Changing a nanobody against a Methylobacterium DUF6894 protein

The target is a DUF6894 domain-containing protein from Methylobacterium, possibly a single domain of a longer chain. Its site combines one face of a helix with neighbouring strands and loops.

Target sequence: MQRYFFDLSAGAWQCRDDIGLILCSQDEIRAEATRTAIAFAGAGLSGADLSDLKVRVRDRAGEPVMTVSLALTVRGPEEPVRLGLAPRPARPRMVRAA

Starting binder, a nanobody (VHH): QVQLVESGGGLVQAGGSLRLSCAASGFTVSRNFMGWYRQAPGKQRELVAAILDDGRTFYADFVKGRFTISRGNAKNTVYLQMNSLSVEDTAVYYCATNYDEGGGSGRMDYWGQGTQVTVSS

In silico complex, binder last:
């Protein structure tokens, strides 16, 4: 086991992790990188495309270990099969607070 | 019902300090992501600092060691200590969280009303 550091970026926004976590396996590292990415995506990368969010993991020597990237795809509703005449209205994107 | 209320903003001269507070109700700050964001006129809102549920803190690179995020769990409050302020720090500062209240709405972003910080030269 050793200490791993979870640096974030989203567009021009950059954040270095100077604390890190002590972890023992690649599965633990992936889980923590994923949790970190989801926490930041959910709590507001104001103005950043979610596909721009990256968590880059490095070890104590500064060597890269893995990168987790998040992507968001927003699609309108598929047209339902209907016996009626009215189409279903398109679902708006979820609005994050600006 | 989740509420976030910022306070501590105001007018300060360059080089000065301010301490922002974000009082939370309806959830526990120590169990959730908490972030401070800012928005200057004509700019997009940007993350300044964050504290995760495990206590790790993250700072935007433009902070350059001048700000400290912390939480007071007994008061259910998150703080932003801002030192060595410059004109570029002038903005409305917001605290925010992403929280699932239950009841089918899923996780939602919650924002405070904002507090104005103005740094004069």
């Amino acid at each position: 086991m050793q200490r791993y550091f979870f640096d974030l970026s989203a567009g021009a926004w950059q954040c270095r992790d100077d604390i890190g976590l002590i972890l023992c396996s690649q599965d633990e590292i992936r889980a923590e990188a994923t949790r970190t990415a989801i926490a930041f995506a959910g709590a507001g990368l104001s103005g950043a495309d979610l596909s721009d969010l990256k968590v880059r993991v490095r070890d104590r020597a500064g060597e890269p270990v893995m990168t987790v990237s998040l992507a968001l795809t927003v699609r309108g509703p598929e047209e339902p099969v209907r016996l009626g005449l009215a189409p279903r209205p398109a679902r708006p994107r979820m609005v994050r607070a600006a | 019902q989740v509420q976030l209320v910022e306070s501590g903003g105001g007018l300060v001269q360059a080089g000065g300090s301010l301490r922002l507070s974000c009082a939370a109700s309806g959830f526990t700050v120590s169990r959730n992501f908490m972030g401070w964001y800012r928005q200057a006129p004509g700019k997009q809102r940007e993350l300044v600092a964050a504290i995760l549920d495990d206590g790790r803190t993250f700072y935007a690179d433009f902070v350059k060691g001048r700000f400290t995020i912390s939480r007071g769990n007994a008061k259910n409050t998150v703080y932003l200590q801002m030192n060595s302020l410059s004109v570029e720090d002038t903005a409305v500062y917001y605290c925010a969280t992403n929280y699932d209240e239950g009841g089918g709405s899923g996780r939602m972003d919650y924002w405070g009303q904002g507090t104005q910080v103005t740094v004069s030269s």

Numbering runs sequentially along each chain rather than by an antibody scheme. The target helix presents Glu32, Arg35, Thr36, Ala39, Phe40 and Ala43, beside a strand carrying Trp13, Gln14 and Cys15. The nanobody meets this surface with its framework and its binding loops, CDR1, CDR2 and CDR3.

All structures here are computed models, and all outcomes are predictions drawn from them rather than measurements. Each round starts from the best design so far and is compared with it. Changes carry forward only where stated.

1. Binder Phe33, in CDR1, rests against target Ala39, Phe40 and Ala43. Binder Arg56, in CDR2, touches target Leu21, hydrogen-bonds to Thr36 and lies near the like-charged Arg35. Do Phe33Leu and Arg56Asn together make the association less stable? Prediction: Yes, far less stable. The variant has no reliable placement on the target. Both side chains shrink, and this round cannot separate their effects.

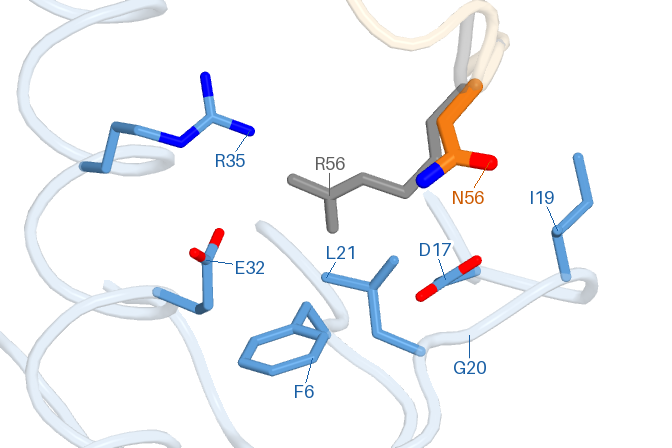
Arg56Asn laid onto the earlier pose near target Leu21, Glu32 and Arg35, with the old side chain gray, the new one orange and target residues blue. Only one of the repeated predictions is pictured each time, with dashes for its possible hydrogen bonds; only those that persist from model to model count as bonds in the text.

2. Binder Phe33 covers Ala39, Phe40 and Ala43 on the target helix. What happens to binding in the Phe33Val variant? Prediction: It likely drops sharply. No dependable complex emerges. Valine is hydrophobic but short and branched, so it probably cannot span the patch covered by the flat ring.

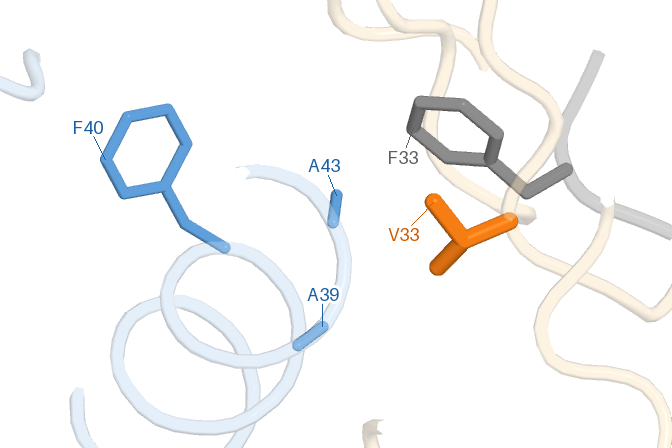
Phe33Val beside target Ala39, Phe40 and Ala43.

3. Binder Arg56 reaches target Leu21 and Thr36, close to Arg35. Is Arg56Asn alone likely to make the binder stickier? Prediction: No, likely much less sticky. The binder's position becomes uncertain. Asparagine can form hydrogen bonds, but it probably lacks the reach to replace arginine here, and it carries no charge.

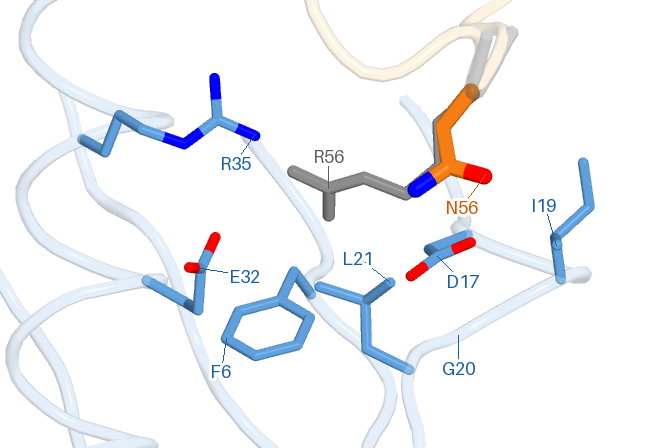
Arg56Asn laid onto the earlier pose, with target Asp17, Leu21, Glu32 and Arg35.

4. Binder Thr57, in CDR2, only grazes target Ile19. Does Thr57Met make the association less stable? Prediction: No, stability is about the same. Methionine settles against Ile19, but this extra hydrophobic contact seems to add little, and threonine stays.

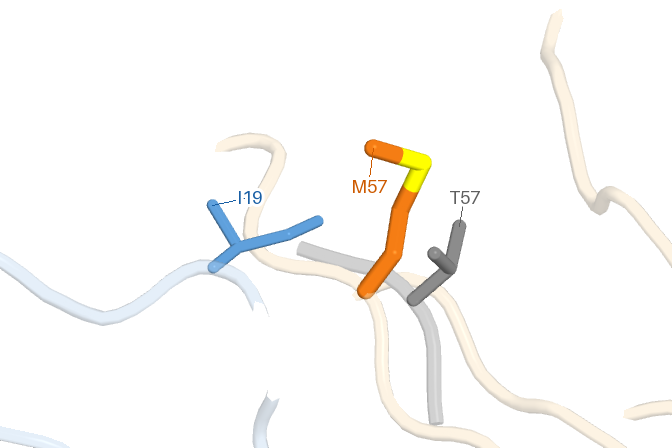
Thr57Met beside target Ile19.

5. Binder Leu52, in CDR2, leans on target Phe40. What happens to binding in the Leu52Glu variant? Prediction: It likely goes down steeply. The model finds no convincing arrangement. Burying a carboxylate against a phenyl ring would strip away its water without supplying a partner, which plausibly explains the loss.

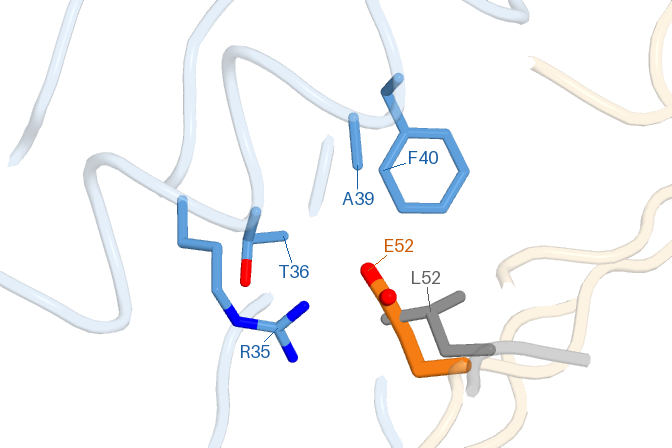
Leu52Glu with target Arg35, Thr36, Ala39 and Phe40.

6. Binder Asp53, in CDR2, forms a salt bridge with target Arg35. Is Asp53Gly likely to make the binder stickier? Prediction: No, likely less sticky. How the variant sits is unclear. Glycine removes the charge pair and may also loosen the loop, and either effect could contribute.

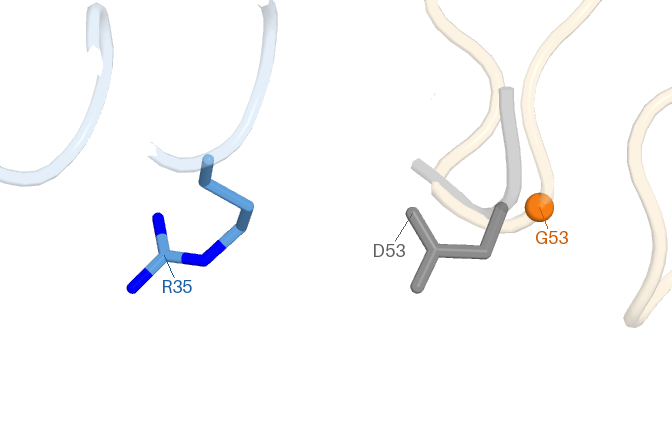
Asp53Gly beside target Arg35.

7. Binder Arg31, in CDR1, has no lasting target contact. Binder Asp54, in CDR2, pairs with target Arg35 but also sits near the acidic Glu32. Do Arg31Leu and Asp54Ser make the association less stable? Prediction: No, it becomes more stable, and both changes carry forward. Neither new residue holds a contact, but binder Arg56 gains a salt bridge to target Asp17 and no longer crowds Arg35. Removing an acid near Glu32 may improve the local charge balance, although neither change is tested alone.

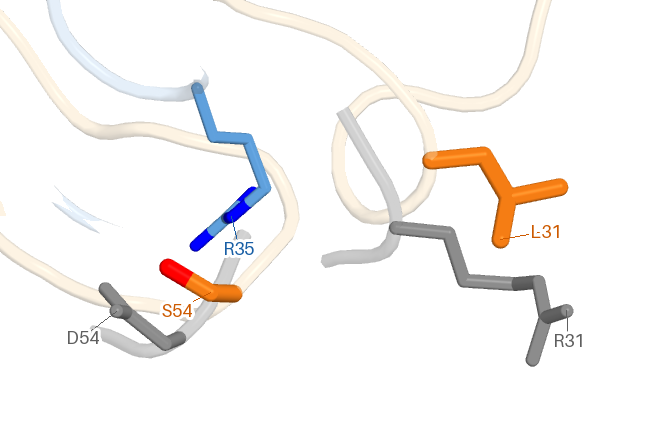
Asp54Ser and Arg31Leu, with target Arg35.

8. Binder Phe58, in CDR2, nestles among target Leu8, Cys15, Thr36 and Phe40. Binder Asp109, in CDR3, forms a salt bridge with target Arg96. What happens to binding with Phe58His and Asp109Ala together? Prediction: It likely falls a long way. No trustworthy pose remains. A polar histidine may suit that largely hydrophobic pocket poorly, but this pair alone cannot assign the loss to either change.

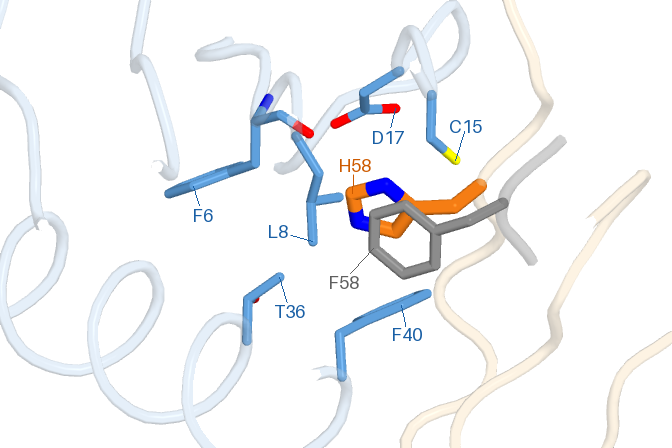
Phe58His among target Leu8, Cys15, Thr36 and Phe40.

9. Binder Asn98, in CDR3, touches target Gly42 and Ala43 and hydrogen-bonds to the Gly42 backbone. Is Asn98Asp likely to make the binder stickier? Prediction: No, likely unchanged. The pose shifts, aspartate keeps no consistent contact, and binder Met108 meets target Ala43. That new contact may compensate, or the original hydrogen bond may be worth little.

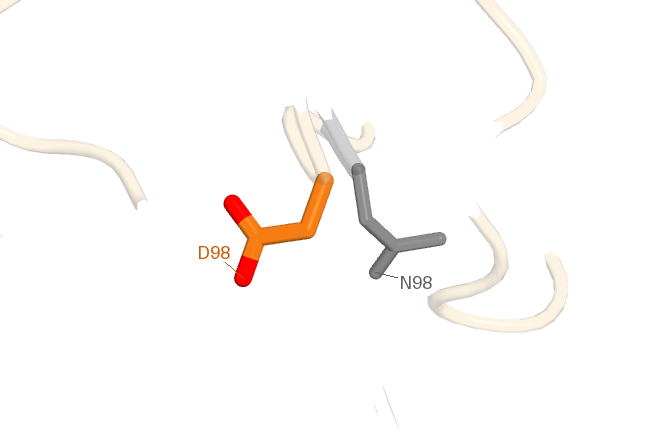
Asn98Asp, with the old binder laid onto the new pose and no target residue near enough to draw.

10. Binder Glu101, in CDR3, makes no regular contact with the target. Does Glu101Asp make the association less stable? Prediction: No, stability is about the same. Aspartate also stays clear, so shortening this acid probably leaves the interface undisturbed.

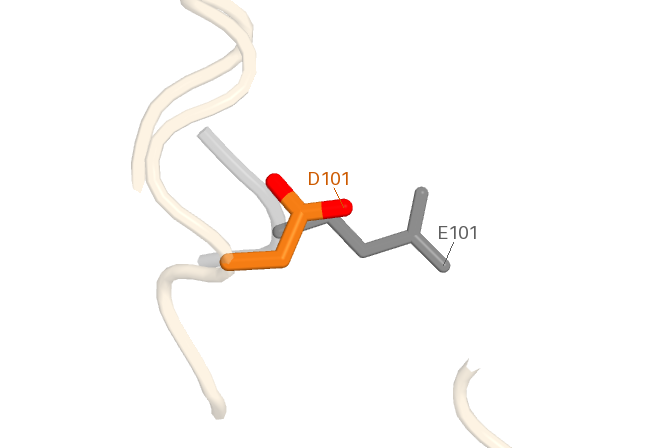
Glu101Asp, with no target residue near enough to draw.

11. Binder Asn98 still lies against target Gly42 and Ala43, bonding to the Gly42 backbone. What happens to binding in the Asn98His variant? Prediction: It likely stays put. Histidine touches both residues and hydrogen-bonds to both backbones. Since neither losing nor adding such bonds moves the prediction, this position appears tolerant, and asparagine stays.

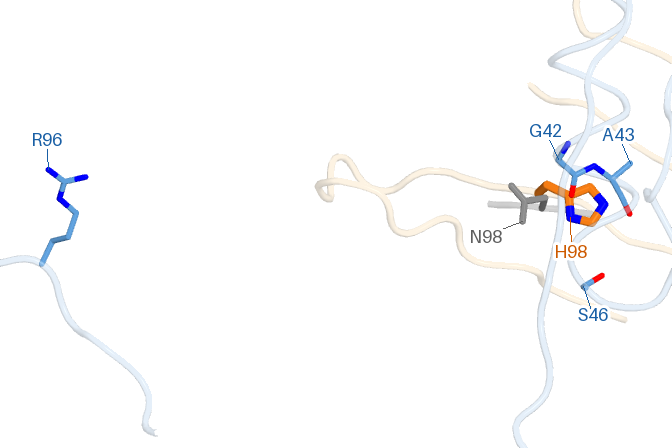
Asn98His with target Gly42, Ala43, Ser46 and Arg96.

12. Binder Phe58 fills the space between target Leu8, Cys15, Thr36 and Phe40. Is Phe58Ile likely to make the binder stickier? Prediction: No, likely far less sticky. The variant cannot be placed with confidence. Hydrophobicity alone seems insufficient, and the pocket probably favors a broad, nonpolar ring, which would also fit the histidine result in round 8.

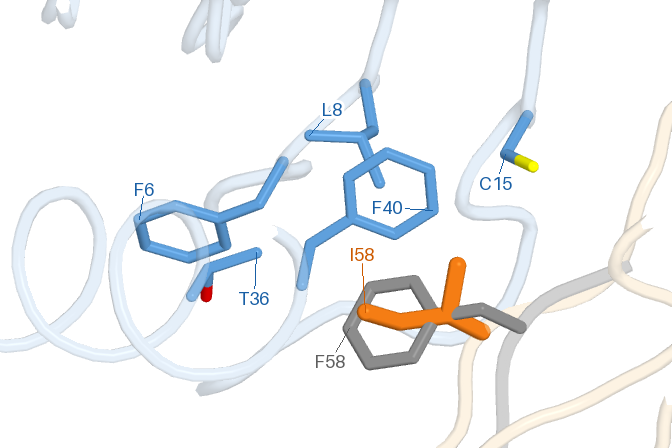
Phe58Ile among target Phe6, Leu8, Cys15, Thr36 and Phe40.

13. Binder Asp109 pairs with target Arg96. Does Asp109Ala alone make the association less stable? Prediction: No, it becomes more stable, and the change is kept. Alanine has no persistent contact. Binder Arg56 now touches target Glu32 and binder Met108 meets target Ala43, while binder Asn98 lets go of target Gly42. The salt bridge may have held a less favorable arrangement in place. This result also points to Phe58His as the source of the loss in round 8.

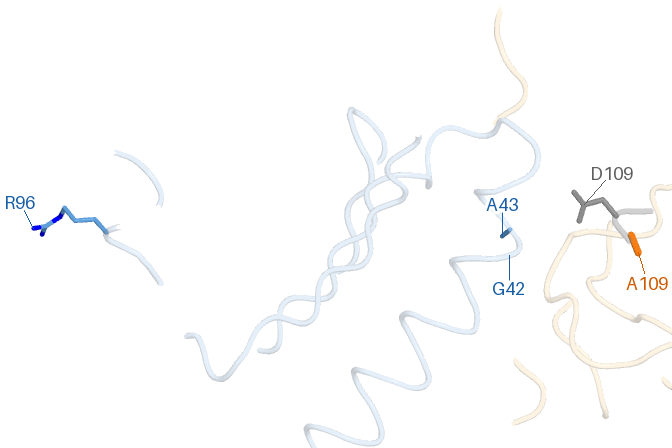
Asp109Ala with target Gly42, Ala43 and Arg96.

14. Binder Phe33 lies across target Ala39, Phe40 and Ala43. What happens to binding in the Phe33Tyr variant? Prediction: It likely goes down. Tyrosine keeps those contacts and reaches target Gly44, which binder Tyr37 also now touches and hydrogen-bonds to. Binder Asn98 replaces Met108 against target Ala43. The added contacts do not explain the decline, though a hydroxyl may be costly to bury on this nonpolar patch.

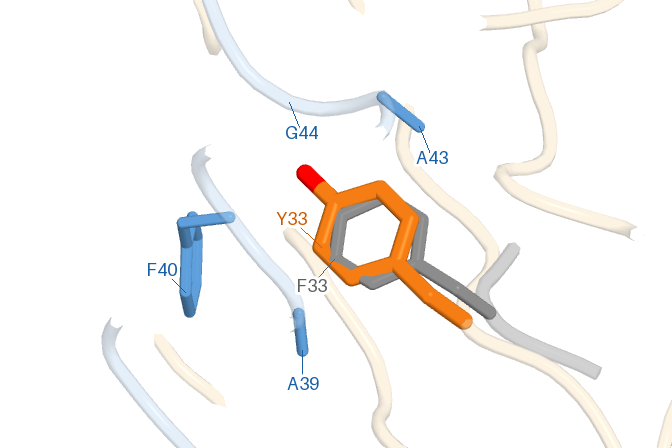
Phe33Tyr beside target Ala39, Phe40, Ala43 and Gly44.

15. Binder Thr57 lightly brushes target Ile19. Is Thr57Tyr likely to make the binder stickier? Prediction: No, likely much less sticky. Tyrosine presses against Ile19, but binder Arg56 loses its contact with target Glu32, and binder Phe58 parts from target Thr36. Flexible methionine is tolerated here, so the rigid, bulky ring may be displacing its neighbours.

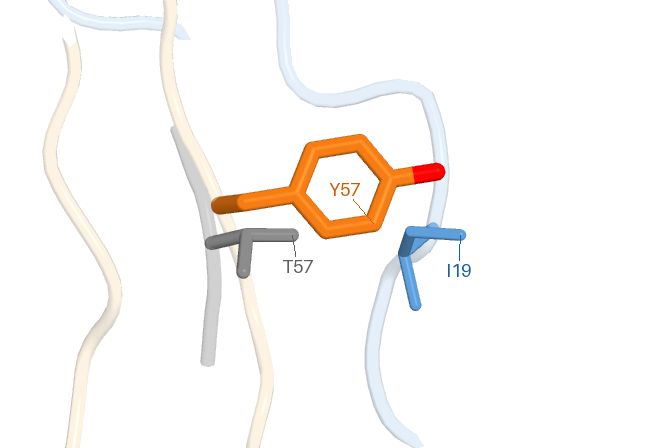
Thr57Tyr beside target Ile19.

16. Binder Tyr59, in CDR2, skims target Gln14, Cys15 and Arg16. Does Tyr59Pro make the association less stable? Prediction: No, it becomes more stable, and proline joins the best design so far. It makes only a glancing contact with target Cys15, while binder Phe58 loses target Leu8 and binder Met108 loses target Ala43. These contacts do not account for the gain. Proline may restrict the backbone to a shape that suits the target strand.

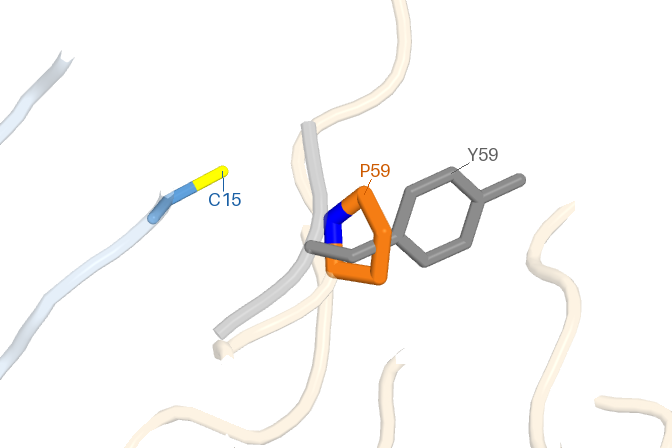
Tyr59Pro beside target Cys15.

17. Binder Arg56 now touches target Leu21, forms a salt bridge with Glu32 and hydrogen-bonds to Thr36. What happens to binding in the Arg56Phe variant? Prediction: It likely drops sharply. No reliable complex results. Phenylalanine offers bulk but neither polar interaction. Together with the asparagine result, this suggests a need for reach, positive charge and hydrogen-bond donors in one side chain.

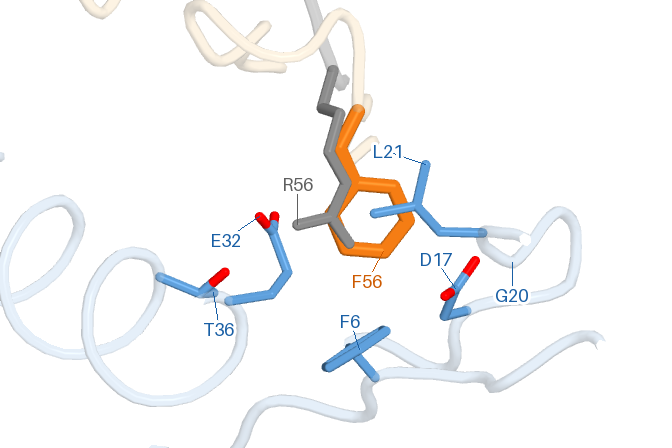
Arg56Phe with target Asp17, Leu21, Glu32 and Thr36.

The best design overall comes from round 16 and carries Arg31Leu, Asp54Ser, Tyr59Pro and Asp109Ala. It is predicted to bind far better than the start, with a confidently modelled interface.

Final sequence: QVQLVESGGGLVQAGGSLRLSCAASGFTVSLNFMGWYRQAPGKQRELVAAILDSGRTFPADFVKGRFTISRGNAKNTVYLQMNSLSVEDTAVYYCATNYDEGGGSGRMAYWGQGTQVTVSS

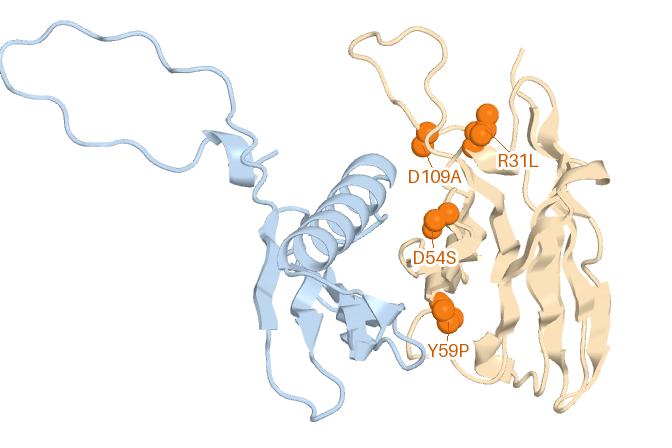
The whole final complex, with the target pale blue, the binder pale orange and side chains that differ from the start as orange spheres.

What does this target want from a binder? The predictions favor a nonpolar cluster around target Phe40, built from binder Phe33, Leu47, Ala50, Leu52 and Phe58. Among the residues tried, they prefer phenylalanine at 33 and 58, and leucine at 52. Beside this cluster they favor binder Arg56, whose long side chain serves target Leu21, Glu32 and Thr36 at once. Binder Asp53 is preferred to glycine, although its salt bridge is absent from the final model.

The framework also supplies modelled contacts, none of them tested by a change. Binder Leu47 and Asp61 make backbone hydrogen bonds with target Trp13 and Gln14, and binder Lys64 pairs with target Asp18.

Elsewhere on the binder, the predictions favor Pro59, Ala109 and the combination of Leu31 with Ser54, while positions 98 and 101 tolerate the changes tried. They argue against smaller or more polar replacements for the two phenylalanines, an acid at 52, a neutral residue at 56 and a bulky ring at 57. Extra contacts at the rim do not by themselves improve predicted binding.